# Mutating a nanobody against a Halogeometricum oxidoreductase domain protein

The target is the oxidoreductase molybdopterin binding domain-containing protein from Halogeometricum.

Target sequence: MAQAPTADWGITVVGERQHTVRADDVTEATLTTGRVRVSCASGDRYDATWRGVGVGDLLDGASPPAETTHLVFESDSGYAACVPVGDAIGGLVAVERDGEALAEDESYATRFVAPGVDGARFVKGVERIRALSLPPEADPTEYENLDLDSPEYEKTDA

Starting nanobody, numbered sequentially along the chain: QVQLQESGGGLVQAGGSLRLSCAGSGRILSTNYIAWFRQAPGKEREFVSSIFRLGGSTVYRDSVKGRFTIARDNAANAVYLQMNSLKPEDTAVYYCAALSSEELEWYWGQGTQVTVSS

Backbone model:
């Protein structure tokens, strides 16, 4: 099996500045571990232990605007989720699940996960995180693209 | 052990101001992500504001933008939430919380009541 820590991934965080974190920038000292439940639209749920880069650390490097209300997590496939910043900041962009690199077991190397966030918004293959300042009347779903046909992006319960 | 203590809550008229304080043990407030959350009766706890640990950037829920200000004072080992132009809808118990970056877990204070009368 190929060496997972050398998988070619990068995450560009866009605030008032751009900040890119690549696989080569990550050491064990910079990784965060957390147990997060994935809730699928099918009603199936599973818990896993995820390890990755904390969303807060990623944002800190990009100097998010003070009025940031939401983060948009985007994949290279165009899948995009818009998550309230309060929900997202407690999460991480995972590179490992249950002690195994995602790149060794999956078609993607990274995945956003966070406690209390719907599984449809756990974006796989995260390439970009954009900080948005939405006014109260804005509809955050207008910044999403959850239409991609993938079983792993299960619809949320209605 | 992470220990957080909120203070500064109380009863205030609509349009008034309050400043909440969060004190923490050791260096917890200077080395972790700190956020304020609130919980109104019968509702789920909701995010209000946070301040980032490295760059000092701040974020706010949309309903409090322009009215609330979070600030960190490392010399006093405290984080503050200045609340201006208060509305009855801001009535809630306000909690200070610190996020442990090693375990991805929030540690909570005991809460302080804010009541805004019309």
């Amino acid at each position: 099996m190929a060496q997972a820590p050398t998988a070619d991934w990068g995450i560009t965080v866009v605030g008032e500045r751009q900040h890119t974190v690549r696989a080569d920038d990550v050491t064990e000292a910079t990784l965060t571990t957390g147990r997060v439940r994935v809730s699928c639209a099918s009603g199936d749920r599973y818990d896993a232990t995820w390890r990755g880069v904390g969303v807060g650390d990623l944002l800190d490097g990009a100097s998010p605007p003070a009025e940031t209300t939401h983060l948009v997590f985007e994949s290279d496939s165009g899948y995009a989720a818009c998550v309230p910043v309060g929900d997202a900041i407690g999460g991480l962009v995972a590179v490992e699940r249950d002690g195994e690199a995602l790149a060794e077991d999956e078609s993607y190397a990274t995945r956003f996960v966070a406690p209390g966030v719907d599984g449809a918004r756990f974006v796989k293959g995260v390439e970009r995180i954009r900080a948005l300042s939405l006014p109260p009347e804005a509809d955050p779903t207008e910044y999403e693209n959850l239409d991609l046909d993938s079983p792993e992006y299960e619809k949320t319960d209605a | 052990q992470v220990q957080l203590q909120e203070s500064g809550g109380g009863l205030v008229q609509a349009g008034g101001s309050l400043r909440l304080s969060c004190a923490g043990s050791g260096r917890i407030l200077s080395t972790n992500y700190i956020a304020w959350f609130r919980q109104a009766p019968g509702k789920e706890r909701e995010f209000v504001s946070s301040i980032f640990r490295l760059g000092g950037s701040t974020v706010y829920r949309d309903s409090v933008k322009g009215r609330f200000t979070i600030a960190r004072d490392n010399a006093a080992n405290a984080v503050y939430l200045q609340m201006n132009s208060l509305k009855p809808e801001d009535t809630a118990v306000y909690y200070c919380a610190a996020l442990s970056s090693e375990e991805l877990e929030w540690y909570w204070g005991q809460g302080t009541q804010v009541t805004v009368s019309s």

Every structure here is a computed model, and every binding outcome is a prediction rather than a measurement.

## Round 1: L54A+L104D

Once L54A+L104D is made, the binder is predicted to grip the target more loosely than the parent sequence, the best design so far, does. Both mutations remove a leucine, leaving a small alanine in CDR2 and a charged aspartate in CDR3. Neither design has a reliable placement on the target, so there are no contacts to compare. Lost hydrophobic surface is a possible cause, but we cannot separate the mutations, and both are dropped.

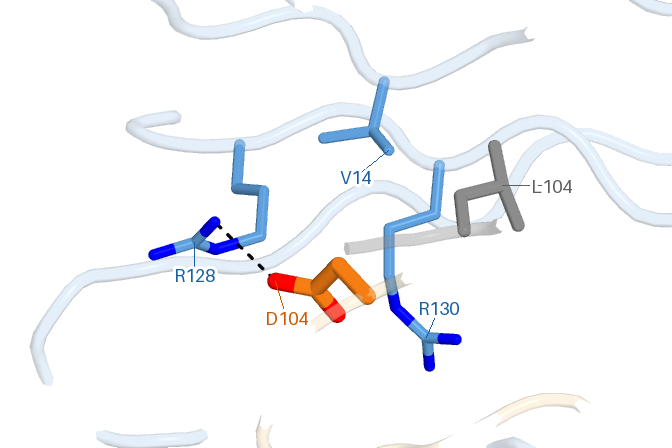
L104D near target V14, R128 and R130, with the old binder laid onto the new pose, the old side chain gray, the new one orange and target residues blue. Dashes in these pictures mark polar contacts in a single prediction; the description keeps to bonds found in a majority of the models.

## Round 2: Y33K+E102S

The modeled interaction of the Y33K+E102S variant loses strength against the parent sequence. Lysine replaces an aromatic ring in CDR1, and serine replaces an acid in CDR3, so both mutations shift the binder's charge in the positive direction. The binding geometry is uncertain before and after, and contacts cannot explain the loss. The parent sequence stays.

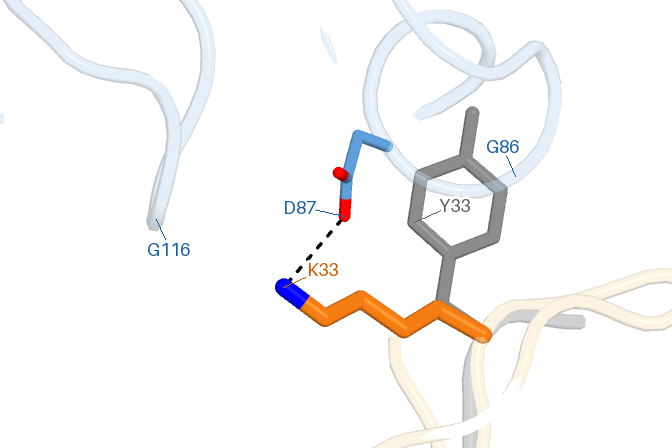
Y33K near target G86, D87 and G116, with the old binder laid onto the new pose.

## Round 3: S57F

S57F is worth a look, because it impairs predicted binding. A small polar side chain in CDR2 becomes a large aromatic one. The ring may be too bulky for this position, although without a settled complex that is only an inference. Serine is kept.

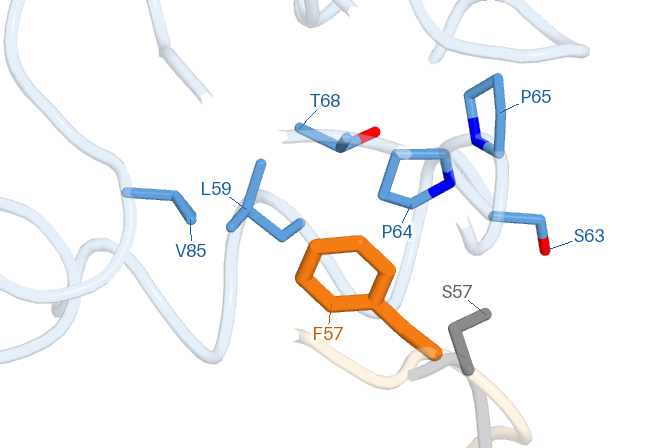
S57F with target L59, S63, P64, P65, T68 and V85.

## Round 4: L54P

The L54P variant is a weaker predicted binder than the parent sequence. Proline restricts the backbone and removes its amide hydrogen, and either effect could disturb CDR2. Again, neither design docks clearly enough to check the idea, and the mutation is discarded.

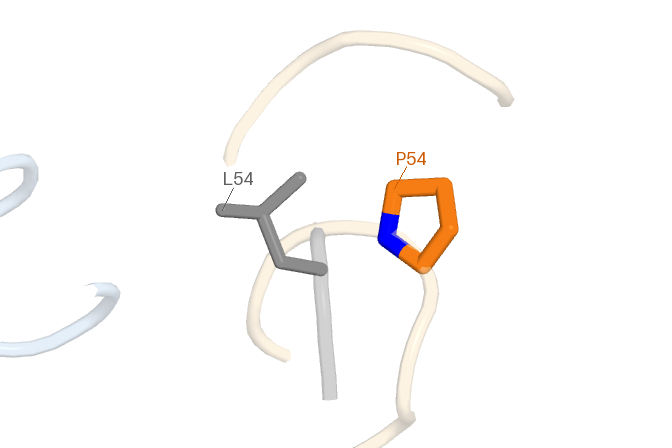
L54P, with the old binder laid onto the new pose and no target residue close enough to draw.

## Round 5: S57T

Modeling suggests that, upon S57T, the binder loses affinity for the target. Threonine keeps the hydroxyl and adds only a methyl branch. No dependable contacts are available, but together with S57F this suggests that binder position 57 tolerates extra bulk poorly. Serine stays again.

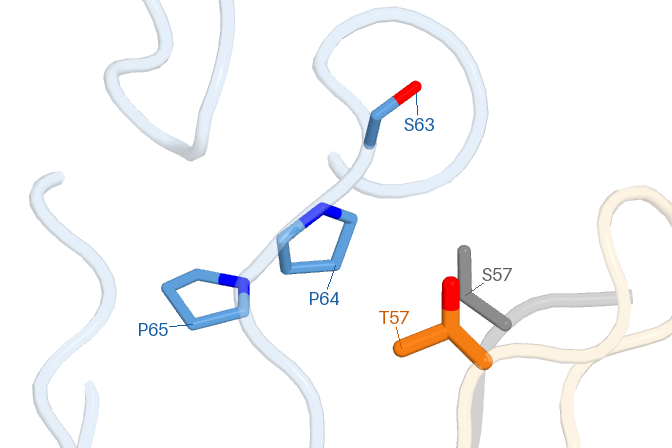
S57T with target S63, P64 and P65.

## Round 6: F52W

With F52W, the binder is expected to hold the target more loosely than the parent sequence does. This CDR2 side chain remains aromatic but grows larger and gains a polar NH. Size or shape may therefore matter, though both poses are too uncertain to reveal a clash. Phenylalanine is retained.

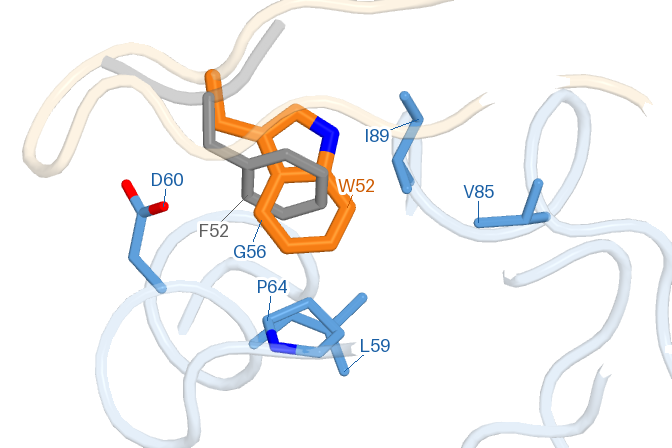
F52W with target G56, L59, D60, P64, V85 and I89.

## Round 7: E102T+E103I

The predicted interaction of the E102T+E103I variant gains strength over the parent sequence. Two neighboring CDR3 glutamates become uncharged, and the binder now takes up a defined position. Binder T102 forms a backbone-to-backbone hydrogen bond with target T33, while binder I103 only grazes T32 and T33 on that target strand.

Neither new side chain makes much contact, so the benefit may come from removing negative charge. Threonine and isoleucine also favor an extended backbone, which could help the loop pair with a strand. This round cannot divide the credit, and both mutations enter the parent sequence.

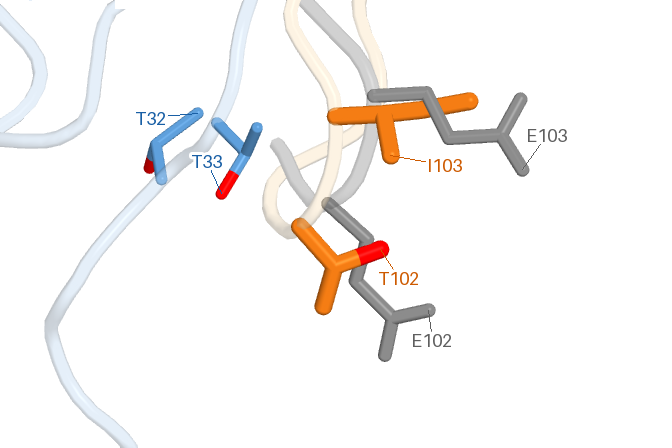
E102T+E103I with target T32 and T33.

## Round 8: F52R+L104Q

F52R+L104Q deserves attention, because it severely impairs predicted binding. In the parent sequence, binder F52 rests against target G56, L59, D60, P64 and I89. Binder L104 lies against target G34, G90, G91, L92 and P115, and its backbone hydrogen bonds to that of target T33.

Both patches are largely nonpolar, so a charged arginine and a polar glutamine would probably give up water there for little return. The variant has no reliable pose, and either mutation could be responsible. Neither is kept.

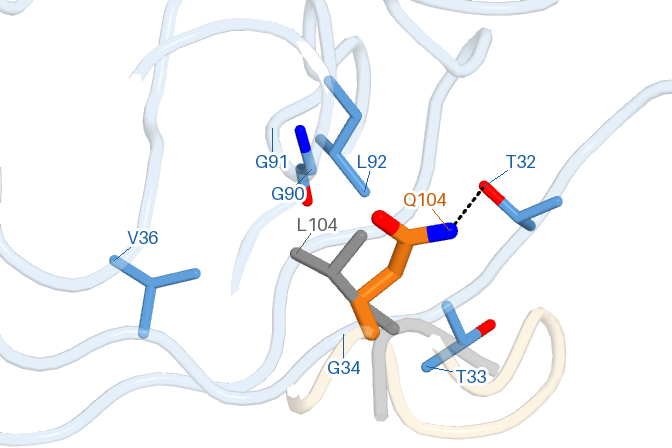
L104Q with target T32, T33, G34, V36, G90, G91 and L92.

## Round 9: L104Y

The L104Y variant is predicted to be a far weaker binder than the parent sequence. Changing this leucine alone is enough to leave the binder without a clear placement. The target's glycine-rich patch probably suits a compact aliphatic side chain better than a long, rigid ring with a hydroxyl. That reading also fits the losses with aspartate and glutamine, although those came with other mutations. Leucine stays.

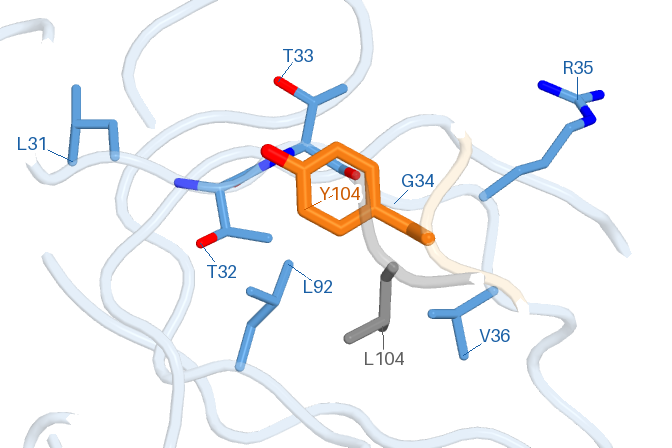
L104Y near target L31 through V36 and L92, with the variant laid onto the earlier design's pose.

## Round 10: G55S

Modeling suggests that, upon G55S, the binder gains a great deal of affinity. The CDR2 glycine has no consistent contact with the target. Serine hydrogen bonds to target D60 through both its backbone and its side chain, and sits against target S63.

A small hydroxyl is a good partner for a carboxylate, and serine also makes a loop less flexible than glycine does. Both effects may help secure CDR2 at the end of this target helix. G55S is carried forward.

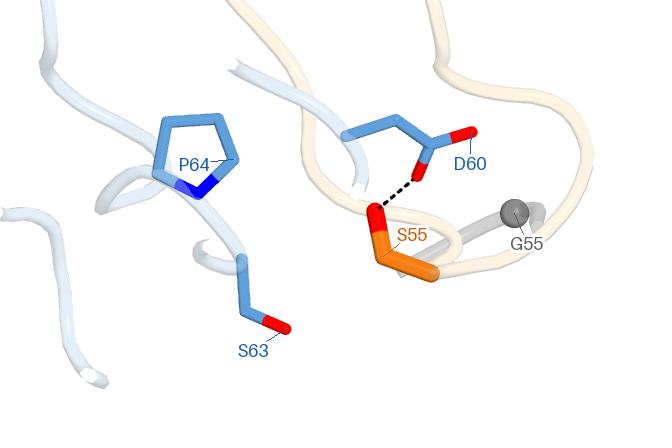
G55S with target D60, S63 and P64, with the old binder laid onto the new pose.

## Round 11: L54N+S57G

Once L54N+S57G is made, the binder is predicted to grip the target more tightly than the parent sequence does. Binder L54 reaches target D60 only through a backbone hydrogen bond. Asparagine keeps that bond, adds one from its side chain and lies against the same aspartate. Meanwhile, binder S57 touches target P64 and hydrogen bonds to its backbone, and glycine gives up those contacts.

The contacts point to asparagine as the useful change, since its amide can donate to an acid as the leucine, alanine and proline side chains cannot. This round alone does not isolate it, and both mutations are carried forward.

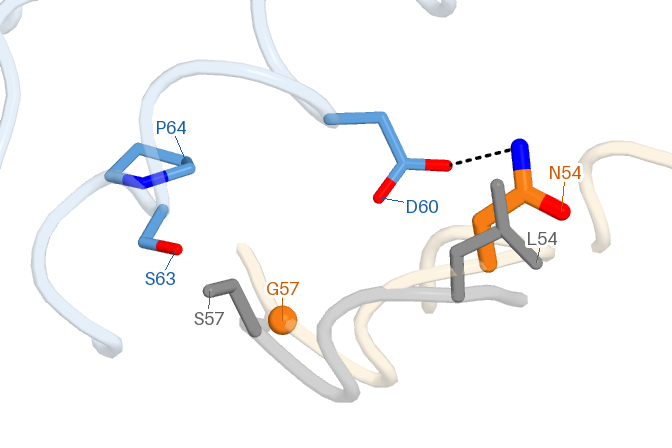
L54N+S57G with target D60, S63 and P64.

## Round 12: Y33H

The computed interaction of the Y33H variant gains strength over the parent sequence. In CDR1, tyrosine leans on target I89. Histidine instead meets target G56 and D60, and hydrogen bonds to both the backbone and the side chain of target D57. Its smaller polar ring appears to suit this acidic helix. Positive charge alone may not suffice, since the earlier variant containing Y33K fares worse, albeit with a second mutation.

Elsewhere, binder L99 comes into contact with target I89, and binder T58 loses a hydrogen bond to the backbone of target A66. Y33H joins the parent sequence.

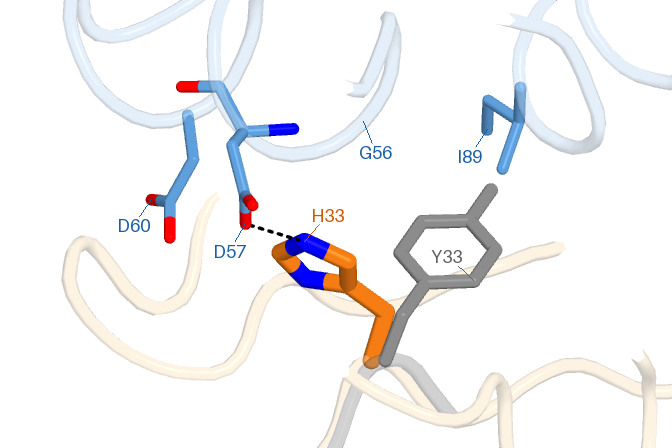
Y33H with target G56, D57, D60 and I89.

## Round 13: T102E

T102E is instructive, because it leaves predicted binding about where it is. Threonine and glutamate make the same backbone-to-backbone hydrogen bond with target T33, which probably explains why the side chain matters little. This hints that E103I supplies more of the gain in round 7, although the surrounding sequence has changed since then. The parent sequence keeps T102.

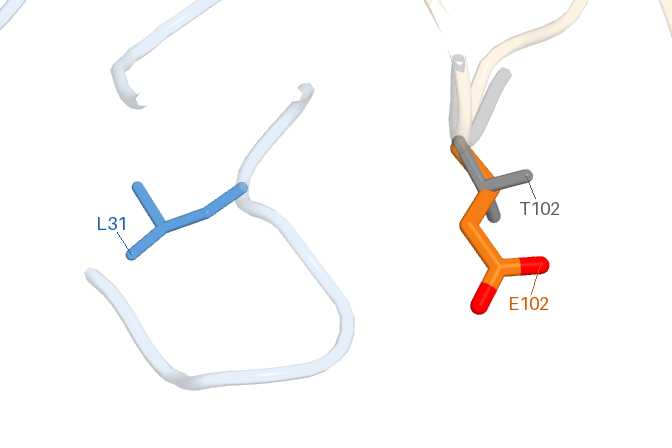
T102E with target L31.

## Round 14: H33Y+L99F

The H33Y+L99F variant is a far weaker predicted binder than the parent sequence. It removes the histidine that bonds to target D57 and enlarges the CDR3 leucine that touches target I89. The complex no longer has a well-defined arrangement.

Reversing round 12 should cost something, but the round 11 design docks clearly with tyrosine and differs from this variant only at binder position 99. That implicates L99F in the lost pose, perhaps because two large rings crowd each other near target I89. Both mutations are dropped.

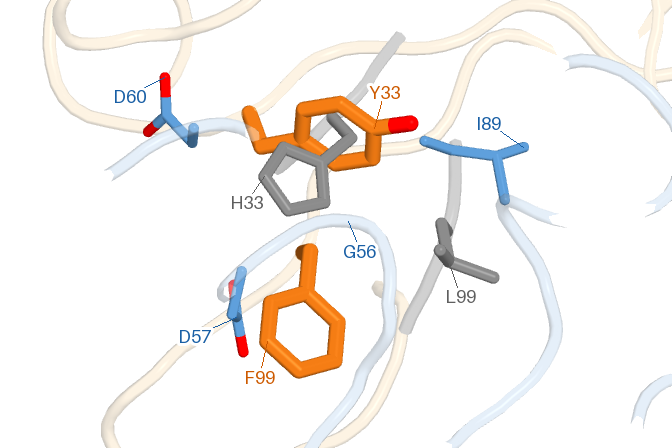
H33Y+L99F with target G56, D57, D60 and I89.

## Round 15: G57S

Modeling suggests that, upon G57S, the binder gains affinity for the target. Glycine makes no lasting contact, whereas the restored serine nestles against target S63 and P64. Binder L99 loses its contact with target I89, but the net change is favorable and G57S is kept.

This supports the inference that L54N drives the gain in round 11. At binder position 57, serine seems large enough to reach the target without the bulk of threonine or phenylalanine.

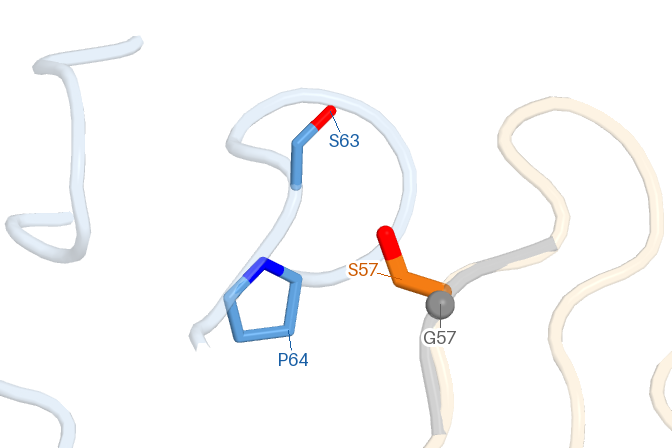
G57S with target S63 and P64.

## The resulting design

The best design overall carries Y33H+L54N+G55S+E102T+E103I. It is predicted to bind far better than the starting nanobody, and its interface is modeled with confidence.

Final sequence: QVQLQESGGGLVQAGGSLRLSCAGSGRILSTNHIAWFRQAPGKEREFVSSIFRNSGSTVYRDSVKGRFTIARDNAANAVYLQMNSLKPEDTAVYYCAALSSTILEWYWGQGTQVTVSS

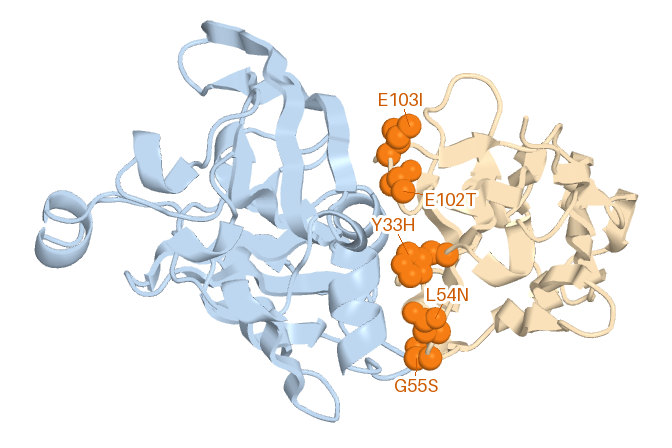
The whole final complex, with the target pale blue, the binder pale orange and the side chains that differ from the start as orange spheres.

## What this target wants from a binder

The predictions favor compact hydrogen-bonding side chains facing the target's acidic helix. Binder N54 and S55 engage target D60, while binder H33 engages target D57. Binder R53, never varied, adds a salt bridge to target D57. Beside target S63 and P64, serine is preferred at binder position 57 over the smaller and larger residues tried.

The nonpolar patches favor hydrophobic side chains of fitting size: binder F52 against target L59, P64 and I89, and binder L104 against target G34, G90, G91 and L92. Binder positions 102 and 104 also pair through their backbones with target T33, and position 102 accepts either threonine or glutamate.

The framework makes contacts too, though none is tested by mutation. Binder F47 meets target V85, G86 and I89, while binder Y60, D62 and K65 lie along target A66 through T69.

The predictions argue against larger rings at binder positions 52 and 104, proline at 54, extra bulk at 57, and phenylalanine at 99 together with tyrosine at 33. Charged or polar replacements for binder F52 and L104 also look unfavorable, though the evidence for arginine, aspartate and glutamine comes only from paired mutations.